# Editing a nanobody against a Bergeyella zoohelcum outer membrane protein

The target was an outer membrane protein beta-barrel domain-containing protein from Bergeyella zoohelcum.

Target sequence: MKKFLFASAFALLGTVTMNAQKLGVTGGLAHLGATAKLGNEKATNSATGGYIGLLAELPLGAKVKFVPGVNYIFVENSGGVQVPLIFKFNVAEGLNLQAGPQFLFDSGEVPEQFKNYYNKTNIAIAIGAGYDINDNFFIDARYGIQVNNHLKNIPSIANASVRVNTLNVGVGYKF

Starting nanobody, numbered sequentially: EVQLVESGGGLVQAGGSLRLSCVASGITSDQPFMAWYRQPPGNERDWVATIFFDFTFYADSVKGRFTVSRDNAKNTLYLQMNSLEPEDTATYYCWDYLEQIWGQGTLVTVSS

Backbone model:
Amino acid sequence: MKKFLFASAFALLGTVTMNAQKLGVTGGLAHLGATAKLGNEKATNSATGGYIGLLAELPLGAKVKFVPGVNYIFVENSGGVQVPLIFKFNVAEGLNLQAGPQFLFDSGEVPEQFKNYYNKTNIAIAIGAGYDINDNFFIDARYGIQVNNHLKNIPSIANASVRVNTLNVGVGYKF
Amino acid sequence: EVQLVESGGGLVQAGGSLRLSCVASGITSDQPFMAWYRQPPGNERDWVATIFFDFTFYADSVKGRFTVSRDNAKNTLYLQMNSLEPEDTATYYCWDYLEQIWGQGTLVTVSS
């Protein structure tokens, strides 16, 4: 599945090039924060790694661009495919605000005993900001807030949920 | 048949430490969702700590003193109890949320 989905994401980026202005590469730090809730109790775990990815920057108007991308996230002994579908809003010289849906498809190893309890698809709303250093180089910080429960097949009486949020901080180059 | 057997209880002086174990049998997989409860003499069973996958949760009365952990290879849940107080005197039980079963309990007595 992950190879097929990854290839499909690349094909989609290629086909969404009407009025395309720039393609790019990006990379940086990825921080994953997981929050578990049991009733009124909360606990958090986190891990930090890196990401590399591709993006297309498609103008929609004078101040708005649609920026679909595909990022490979590598954290500890795992990997995942992140698909941000970001709208960038230019609010000042070089400065943009960002928002849009973002998906993370976990391809990491899940212990066999736990695999039936994890939802492998993370559906999120991303928010962030970026700065175009010049026409080619940029920096970004983007935070993804998971909106679906990361767990499945847990008895509802436990009143349990897990949310995995992501932080991407990185740089990029647009051709 | 799935069974939980606690061990490691005993008499200990205040300020001391004990490590409780809860061994699961009749299960070939790990137990991702387990807890420790305790029943003080003449009182109801109170929640102590929970392990939920890689997350741990603690009752306010034991935070910083007790640590719950799991050894998946041994199907064993542990409770490390440090800085014990007389108020910690109770029968300690393990609970598996998914199998919905209790252990037999192990008595911990903390003397002044």
């Amino acid at each position: 599945m992950k190879k097929f989905l990854f290839a499909s994401a690349f094909a989609l980026l290629g086909t969404v090039t009407m009025n395309a202005q720039k393609l790019g590469v990006t990379g940086g730090l990825a921080h994953l924060g997981a929050t578990a809730k049991l009733g009124n109790e909360k606990a958090t775990n986190s891990a930090t790694g890196g990401y590399i990815g591709l993006l297309a920057e498609l103008p929609l108007g004078a101040k708005v661009k649609f920026v679909p991308g595909v990022n490979y996230i590598f954290v500890e002994n795992s990997g995942g495919v992140q698909v941000p579908l970001i709208f960038k809003f230019n609010v000042a010289e070089g400065l943009n605000l960002q928002a849009g849906p973002q998906f993370l498809f976990d391809s990491g190893e899940v212990p066999e005993q736990f695999k039936n309890y994890y939802n492998k698809t993370n559906i999120a709303i991303a928010i962030g900001a970026g700065y175009d250093i010049n026409d080619n180089f940029f920096i970004d910080a983007r935070y993804g807030i998971q909106v679906n429960n990361h767990l499945k097949n847990i008895p509802s009486i436990a009143n349990a949920s897990v949310r995995v949020n992501t932080l991407n901080v990185g740089v990029g180059y647009k051709f | 048949e799935v069974q939980l057997v606690e061990s490691g209880g005993g008499l200990v002086q205040a300020g001391g430490s004990l490590r409780l174990s809860c061994v699961a049998s009749g299960i070939t997989s790990d137990q991702p969702f387990m807890a420790w409860y305790r029943q003080p003499p003449g009182n109801e069973r109170d929640w102590v700590a929970t392990i939920f996958f890689d997350f741990t949760f603690y009752a306010d009365s034991v935070k910083g003193r007790f640590t719950v952990s799991r050894d998946n290879a041994k199907n064993t849940l542990y409770l490390q109890m440090n800085s014990l107080e007389p108020e910690d005197t109770a029968t300690y039980y393990c609970w598996d949320y998914l199998e919905q079963i209790w252990g037999q309990g192990t008595l911990v007595t903390v003397s002044s």

All structures and binding changes here were computational predictions, and none was measured.

## Trial 1: P32A and F57Y

The binder's Pro32, in CDR1, rested on target Phe114 and Tyr117, while Phe57, in CDR2, covered target Ala36, Leu38 and Glu41 through Ala43. The predicted effect on its hold was a loosening. No reliable pose emerged, so neither edit could be singled out.

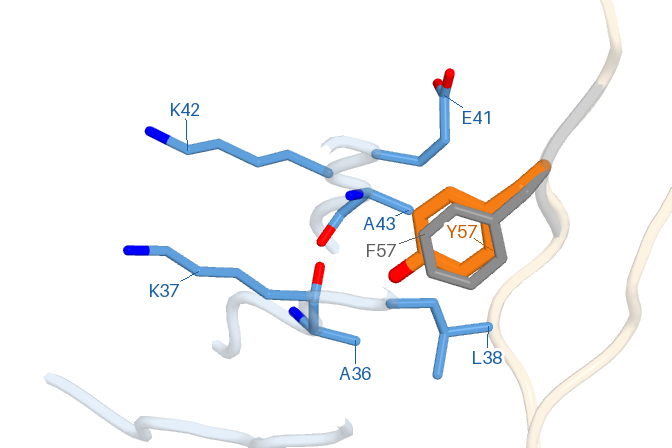
F57Y overlaid on the earlier pose near target Ala36, Leu38 and Glu41, with the old side chain gray, the new one orange and target residues blue. Only one of the repeated predictions is pictured each time, with dashes for its possible hydrogen bonds; a bond that most other predictions lack is treated as absent in the text.

## Trial 2: F53Y

The binder's Phe53, in CDR2, sat against a hydrophobic patch of target Phe114, Tyr117, Tyr118, Leu151 and Ile154. F53Y left a weaker predicted binder, with no dependable placement. The added hydroxyl may have been hard to accommodate there, since burying one without a hydrogen-bond partner is costly.

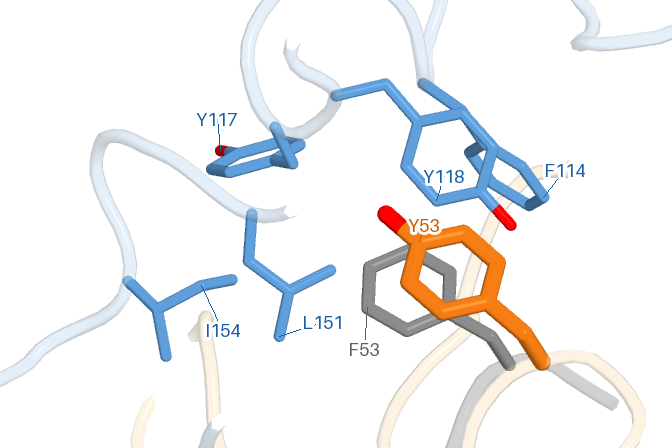
F53Y beside target Phe114, Tyr117, Tyr118, Leu151 and Ile154.

## Trial 3: F53E and D54G

These edits replaced the same binder ring and neighboring Asp54, which had a backbone hydrogen bond with target Asn45. Binding was expected to decrease relative to the best design so far. The pose was uncertain, but a charge facing the hydrophobic patch or a more flexible loop could have been responsible.

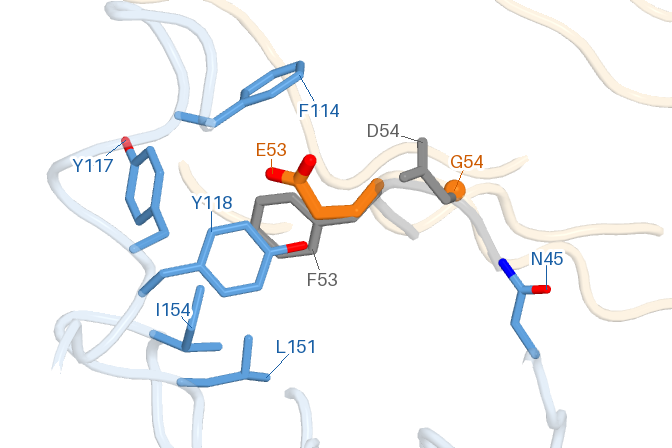
F53E and D54G with target Asn45, Phe114, Tyr117 and Tyr118.

## Trial 4: T50W, F53L and Y58G

In the binder's CDR2, Thr50 grazed target Leu38, Phe53 lay on the hydrophobic patch, and Tyr58 made no lasting contact. The modelled hold was neither appreciably tighter nor looser, so the starting design stayed.

Trp50 packed on target Leu38, while Leu53 kept the target's aromatics but lost Leu151 and Ile154. Binder Phe33 and Phe55 also shed contacts. Gains and losses may have cancelled.

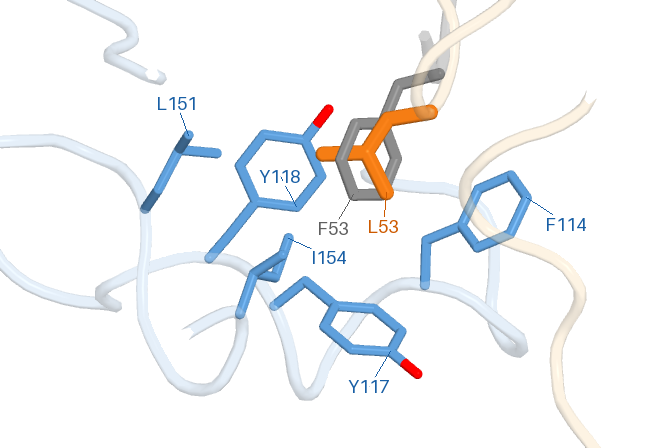
F53L with target Phe114, Tyr117, Tyr118, Leu151 and Ile154.

## Trial 5: F55P and L98M

The binder's Phe55 lay across target strand residues Ala34 through Ala36 and Ala43 through Asn45. Leu98, in CDR3, touched target Tyr117 and Pro155. The pair made a weaker predicted binder that could not be placed with confidence. Proline removes a broad ring and restricts the backbone, making it a plausible, though unproven, cause.

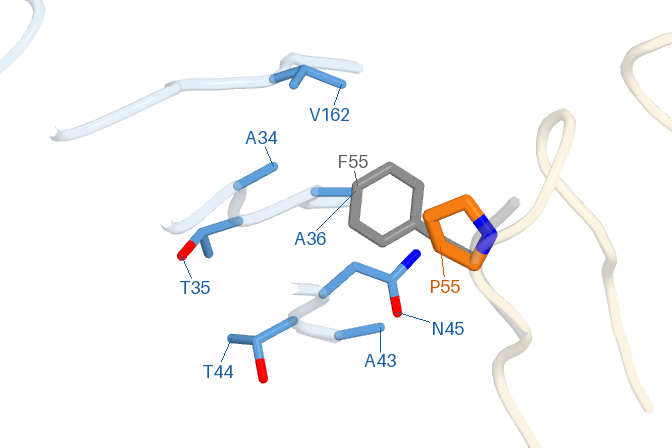
F55P overlaid on the earlier pose near target Ala34, Ala36, Ala43 and Asn45.

## Trial 6: F33Y, F52W and D54T

The binder's Phe33, in CDR1, touched target Leu38 and Ala158. Its Phe52 met target Ala36, Leu38, Leu151 and Ala160, and Asp54 bonded to target Asn45. Binding was expected to fall, and no convincing pose appeared. Enlarging adjacent rings may have crowded the interface, though D54T could also have mattered.

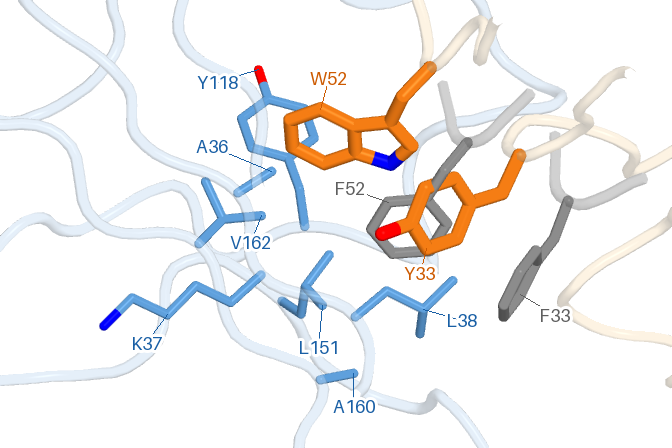
F52W and F33Y near target Ala36, Leu38, Leu151 and Ala160.

## Trial 7: D30Y and F57Y

The binder's Asp30, in CDR1, leaned on target Gln113, and Phe57 covered the strands around target Leu38. The computed hold loosened, without a trustworthy pose. Both variants containing F57Y had now fallen behind, which cast suspicion on its hydroxyl, although it was never tried alone.

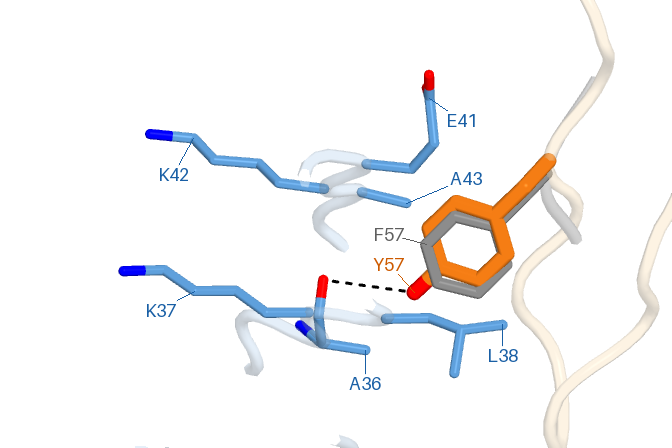
F57Y beside target Ala36, Lys37, Leu38 and Glu41 through Ala43.

## Trial 8: S29D and P32F

In the binder's CDR1, Ser29 brushed target Gln113, and Pro32 rested on target Phe114 and Tyr117. The edits produced a stronger predicted binder, and both were carried forward.

Phe32 kept proline's partners and reached target Ile154, while binder Leu98 lost target Tyr117. Asp29 had no steady partner. Better coverage of the hydrophobic patch was the likeliest explanation, though the edits were not separated.

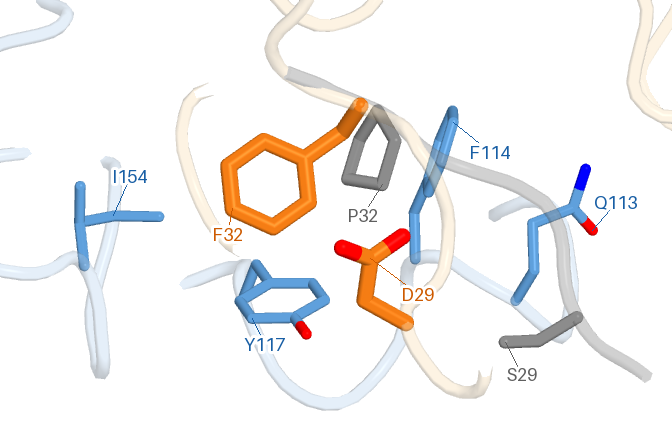
P32F and S29D with target Gln113, Phe114, Tyr117 and Ile154.

## Trial 9: F52L

The binder's Phe52 now packed on target Leu38, Leu151 and Ala160. With F52L, binding was expected to increase over the best design so far, and the edit was kept.

Leu52 itself touched the target only lightly. However, binder Phe33 gained target Ile154 and Ala160, and binder Thr50 settled on target Leu38, while binder Phe53 and Phe55 gave up some contacts. The smaller side chain may have let its neighbors seat better.

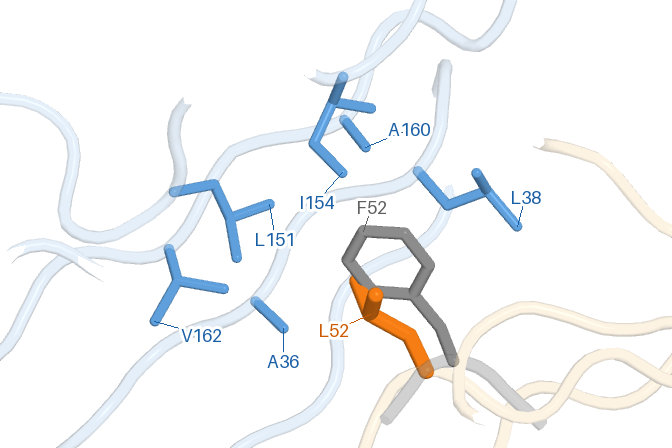
F52L near target Ala36, Leu38, Leu151, Ala160 and Val162.

## Trial 10: T56F

The binder's Thr56, in CDR2, just skimmed target Ala43. The predicted hold was essentially unchanged, and the edit was not kept. Phe56 made the same faint contact, so the ring probably had little to pack against.

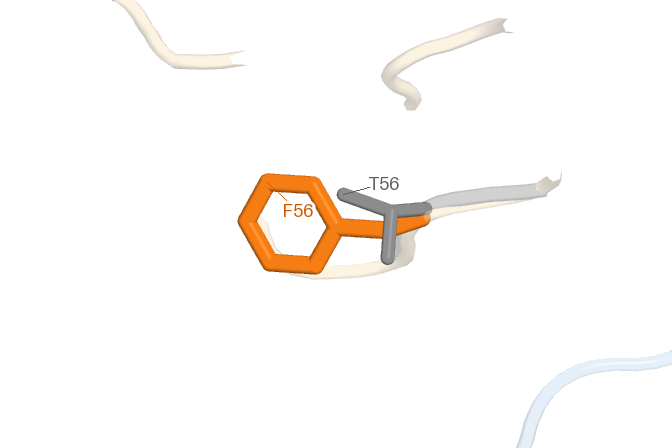
T56F, with no target residue close enough to be drawn.

## Trial 11: D30N and F55I

The binder's Asp30 now grazed target Tyr117, while Phe55 covered target Ala34, Ala36, Ala43 through Asn45, and Val162. The result was a far weaker predicted binder with no reliable pose. Branched isoleucine might cover these small strand residues less well than a flat ring, but D30N could have contributed.

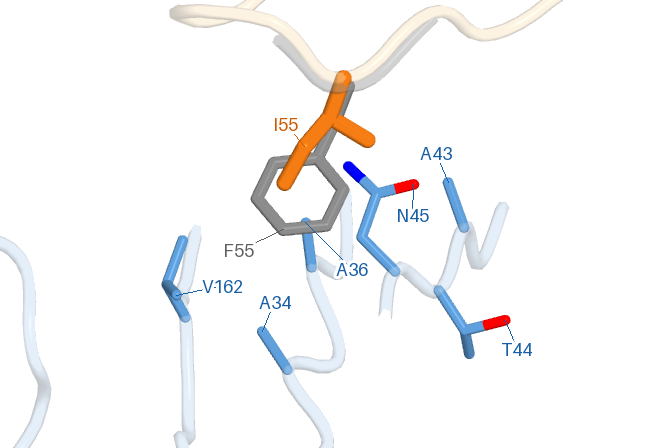
F55I overlaid on the earlier pose near target Ala34, Ala36, Ala43 and Val162.

## Trial 12: F33L, F53G and L98W

The binder's Phe33 packed on target Leu38, Ile154, Ala158 and Ala160. Its Phe53 touched target Phe114 and Leu151, and Leu98 met target Tyr117 and Pro155. Binding was expected to rise, and all three edits were carried forward.

Leu33 and Gly53 made only glancing contact, while Trp98 added target Ile154. Binder Phe32 extended to target Tyr118 and Leu151, and binder Asp29 gained a backbone hydrogen bond with target Tyr117. Removing bulk apparently let Phe32 take over the patch once occupied by Phe53, although no single edit could be credited.

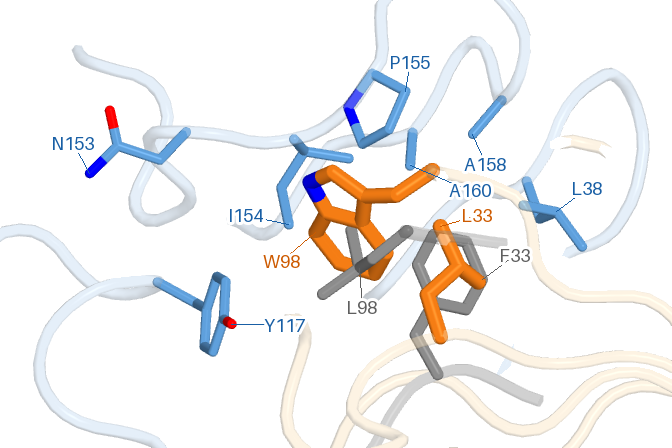
L98W and F33L with target Leu38, Tyr117, Ile154, Pro155 and Ala158.

## Trial 13: L52A and Y97E

The binder's Leu52 now packed on target Leu151, and Tyr97, in CDR3, on target Ala158. The modelled hold became much looser, and the pose was unresolved. Alanine may have been too small to reach, or glutamate unsuited to a nonpolar contact.

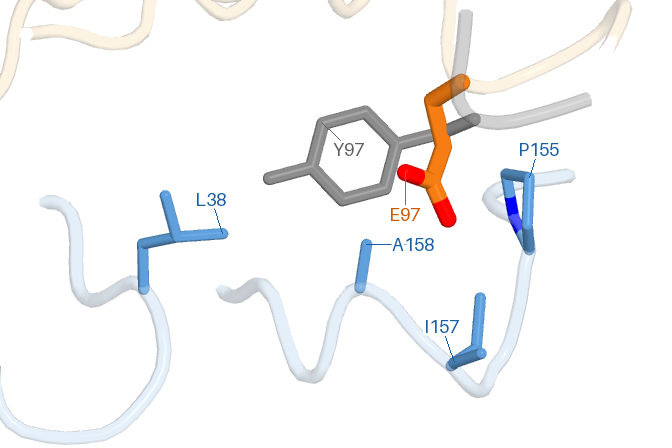
Y97E near target Leu38, Pro155, Ile157 and Ala158.

## Trial 14: Q100E

The binder's Gln100, in CDR3, brushed target Ile157. Q100E left a roughly equal predicted binder and was not adopted. Glu100 touched Ile157 just as lightly, suggesting that this edge position tolerated a charge without benefiting from it.

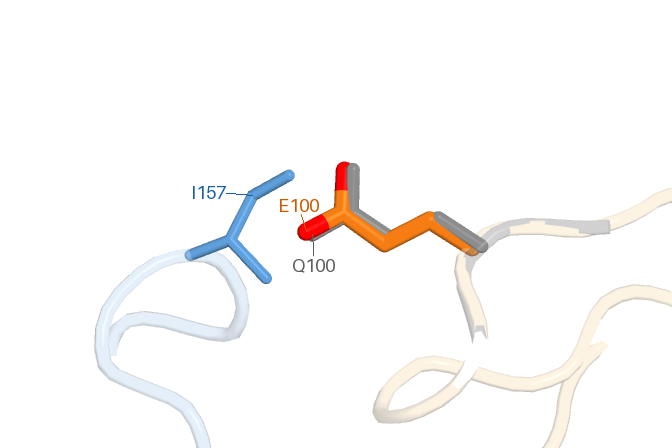
Q100E beside target Ile157.

## Trial 15: F32I

The binder's Phe32 spanned target Phe114, Tyr117, Tyr118, Leu151 and Ile154. With F32I, binding was expected to drop below the best design so far.

Ile32 kept the aromatic partners but lost Leu151 and Ile154. Binder Asn72 picked up target Phe114, and binder Asp30 lost target Gln113. Isoleucine was probably too short to bridge the whole patch.

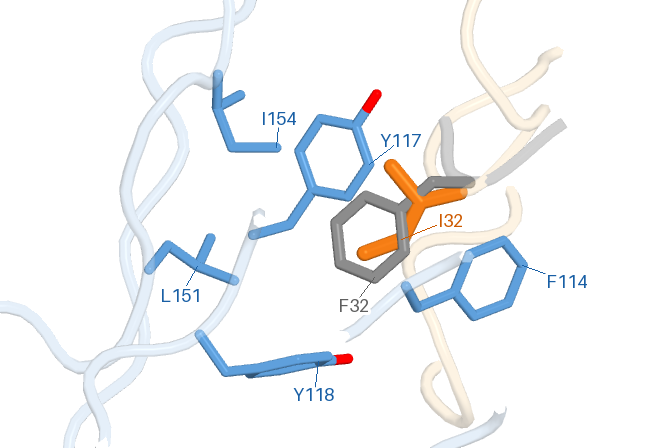
F32I with target Phe114, Tyr117, Tyr118, Leu151 and Ile154.

## Trial 16: F32Y, L33K and F55L

The binder's Phe32 filled the hydrophobic patch, Leu33 grazed target Ile154 and Ala158, and Phe55 lay on the strands around target Ala36 and Ala43. The predicted hold loosened sharply, leaving no credible pose. A buried hydroxyl, a charge near nonpolar residues or the loss of a flat ring could each have hurt.

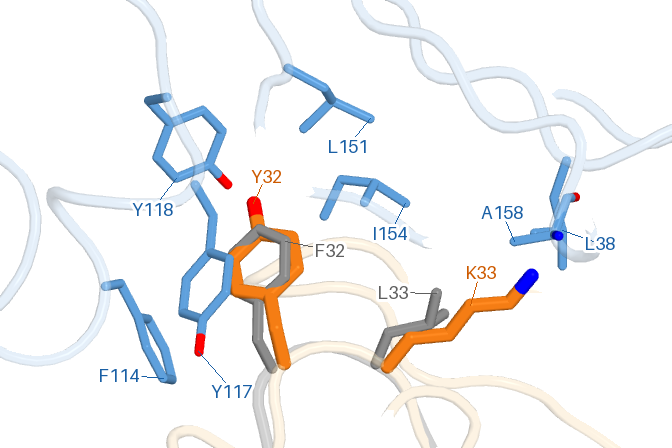
F32Y and L33K overlaid on the earlier pose near target Phe114, Tyr117, Ile154 and Ala158.

## What the predictions favor

The best design overall came from trial 12 and carried S29D, P32F, F33L, F52L, F53G and L98W. It was predicted to bind far better than the start, with moderate confidence in its interface.

Final sequence: EVQLVESGGGLVQAGGSLRLSCVASGITDDQFLMAWYRQPPGNERDWVATILGDFTFYADSVKGRFTVSRDNAKNTLYLQMNSLEPEDTATYYCWDYWEQIWGQGTLVTVSS

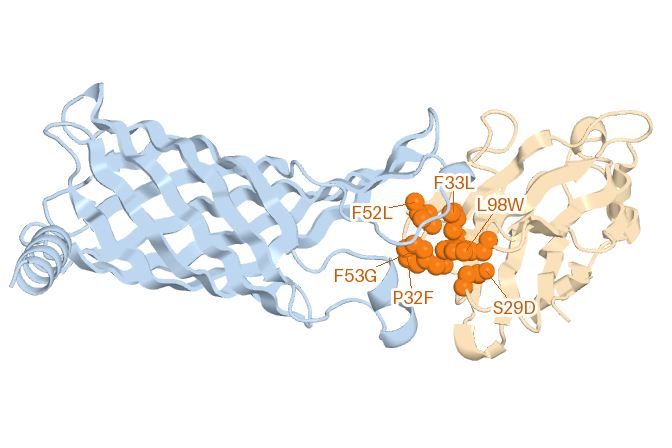
The final complex, with the target pale blue, the binder pale orange and side chains differing from the start as orange spheres.

The predictions favored covering the target's patch of Phe114, Tyr117, Tyr118, Leu151 and Ile154 with phenylalanine at binder position 32. The best design flanked it with Trp98 on target Tyr117, Ile154 and Pro155, and with Asp29 and Asp30 hydrogen bonding to target Tyr117. Nearby, less bulk was favored: leucine at binder position 52 and, as part of a combined change, leucine at 33 and glycine at 53.

On the target's strands, the predictions favored keeping binder Phe55 and Phe57 over Ala34 through Leu38 and Glu41 through Asn45. Every variant replacing either fared worse, though always alongside other edits. Binder Tyr97 on target Ala158 also looked worth keeping.

The changes to avoid were shortening binder position 32, adding a hydroxyl at 53 and, less certainly, placing charges against nonpolar surface or shrinking 52 to alanine. The edits at peripheral binder positions 56 and 100 made little predicted difference.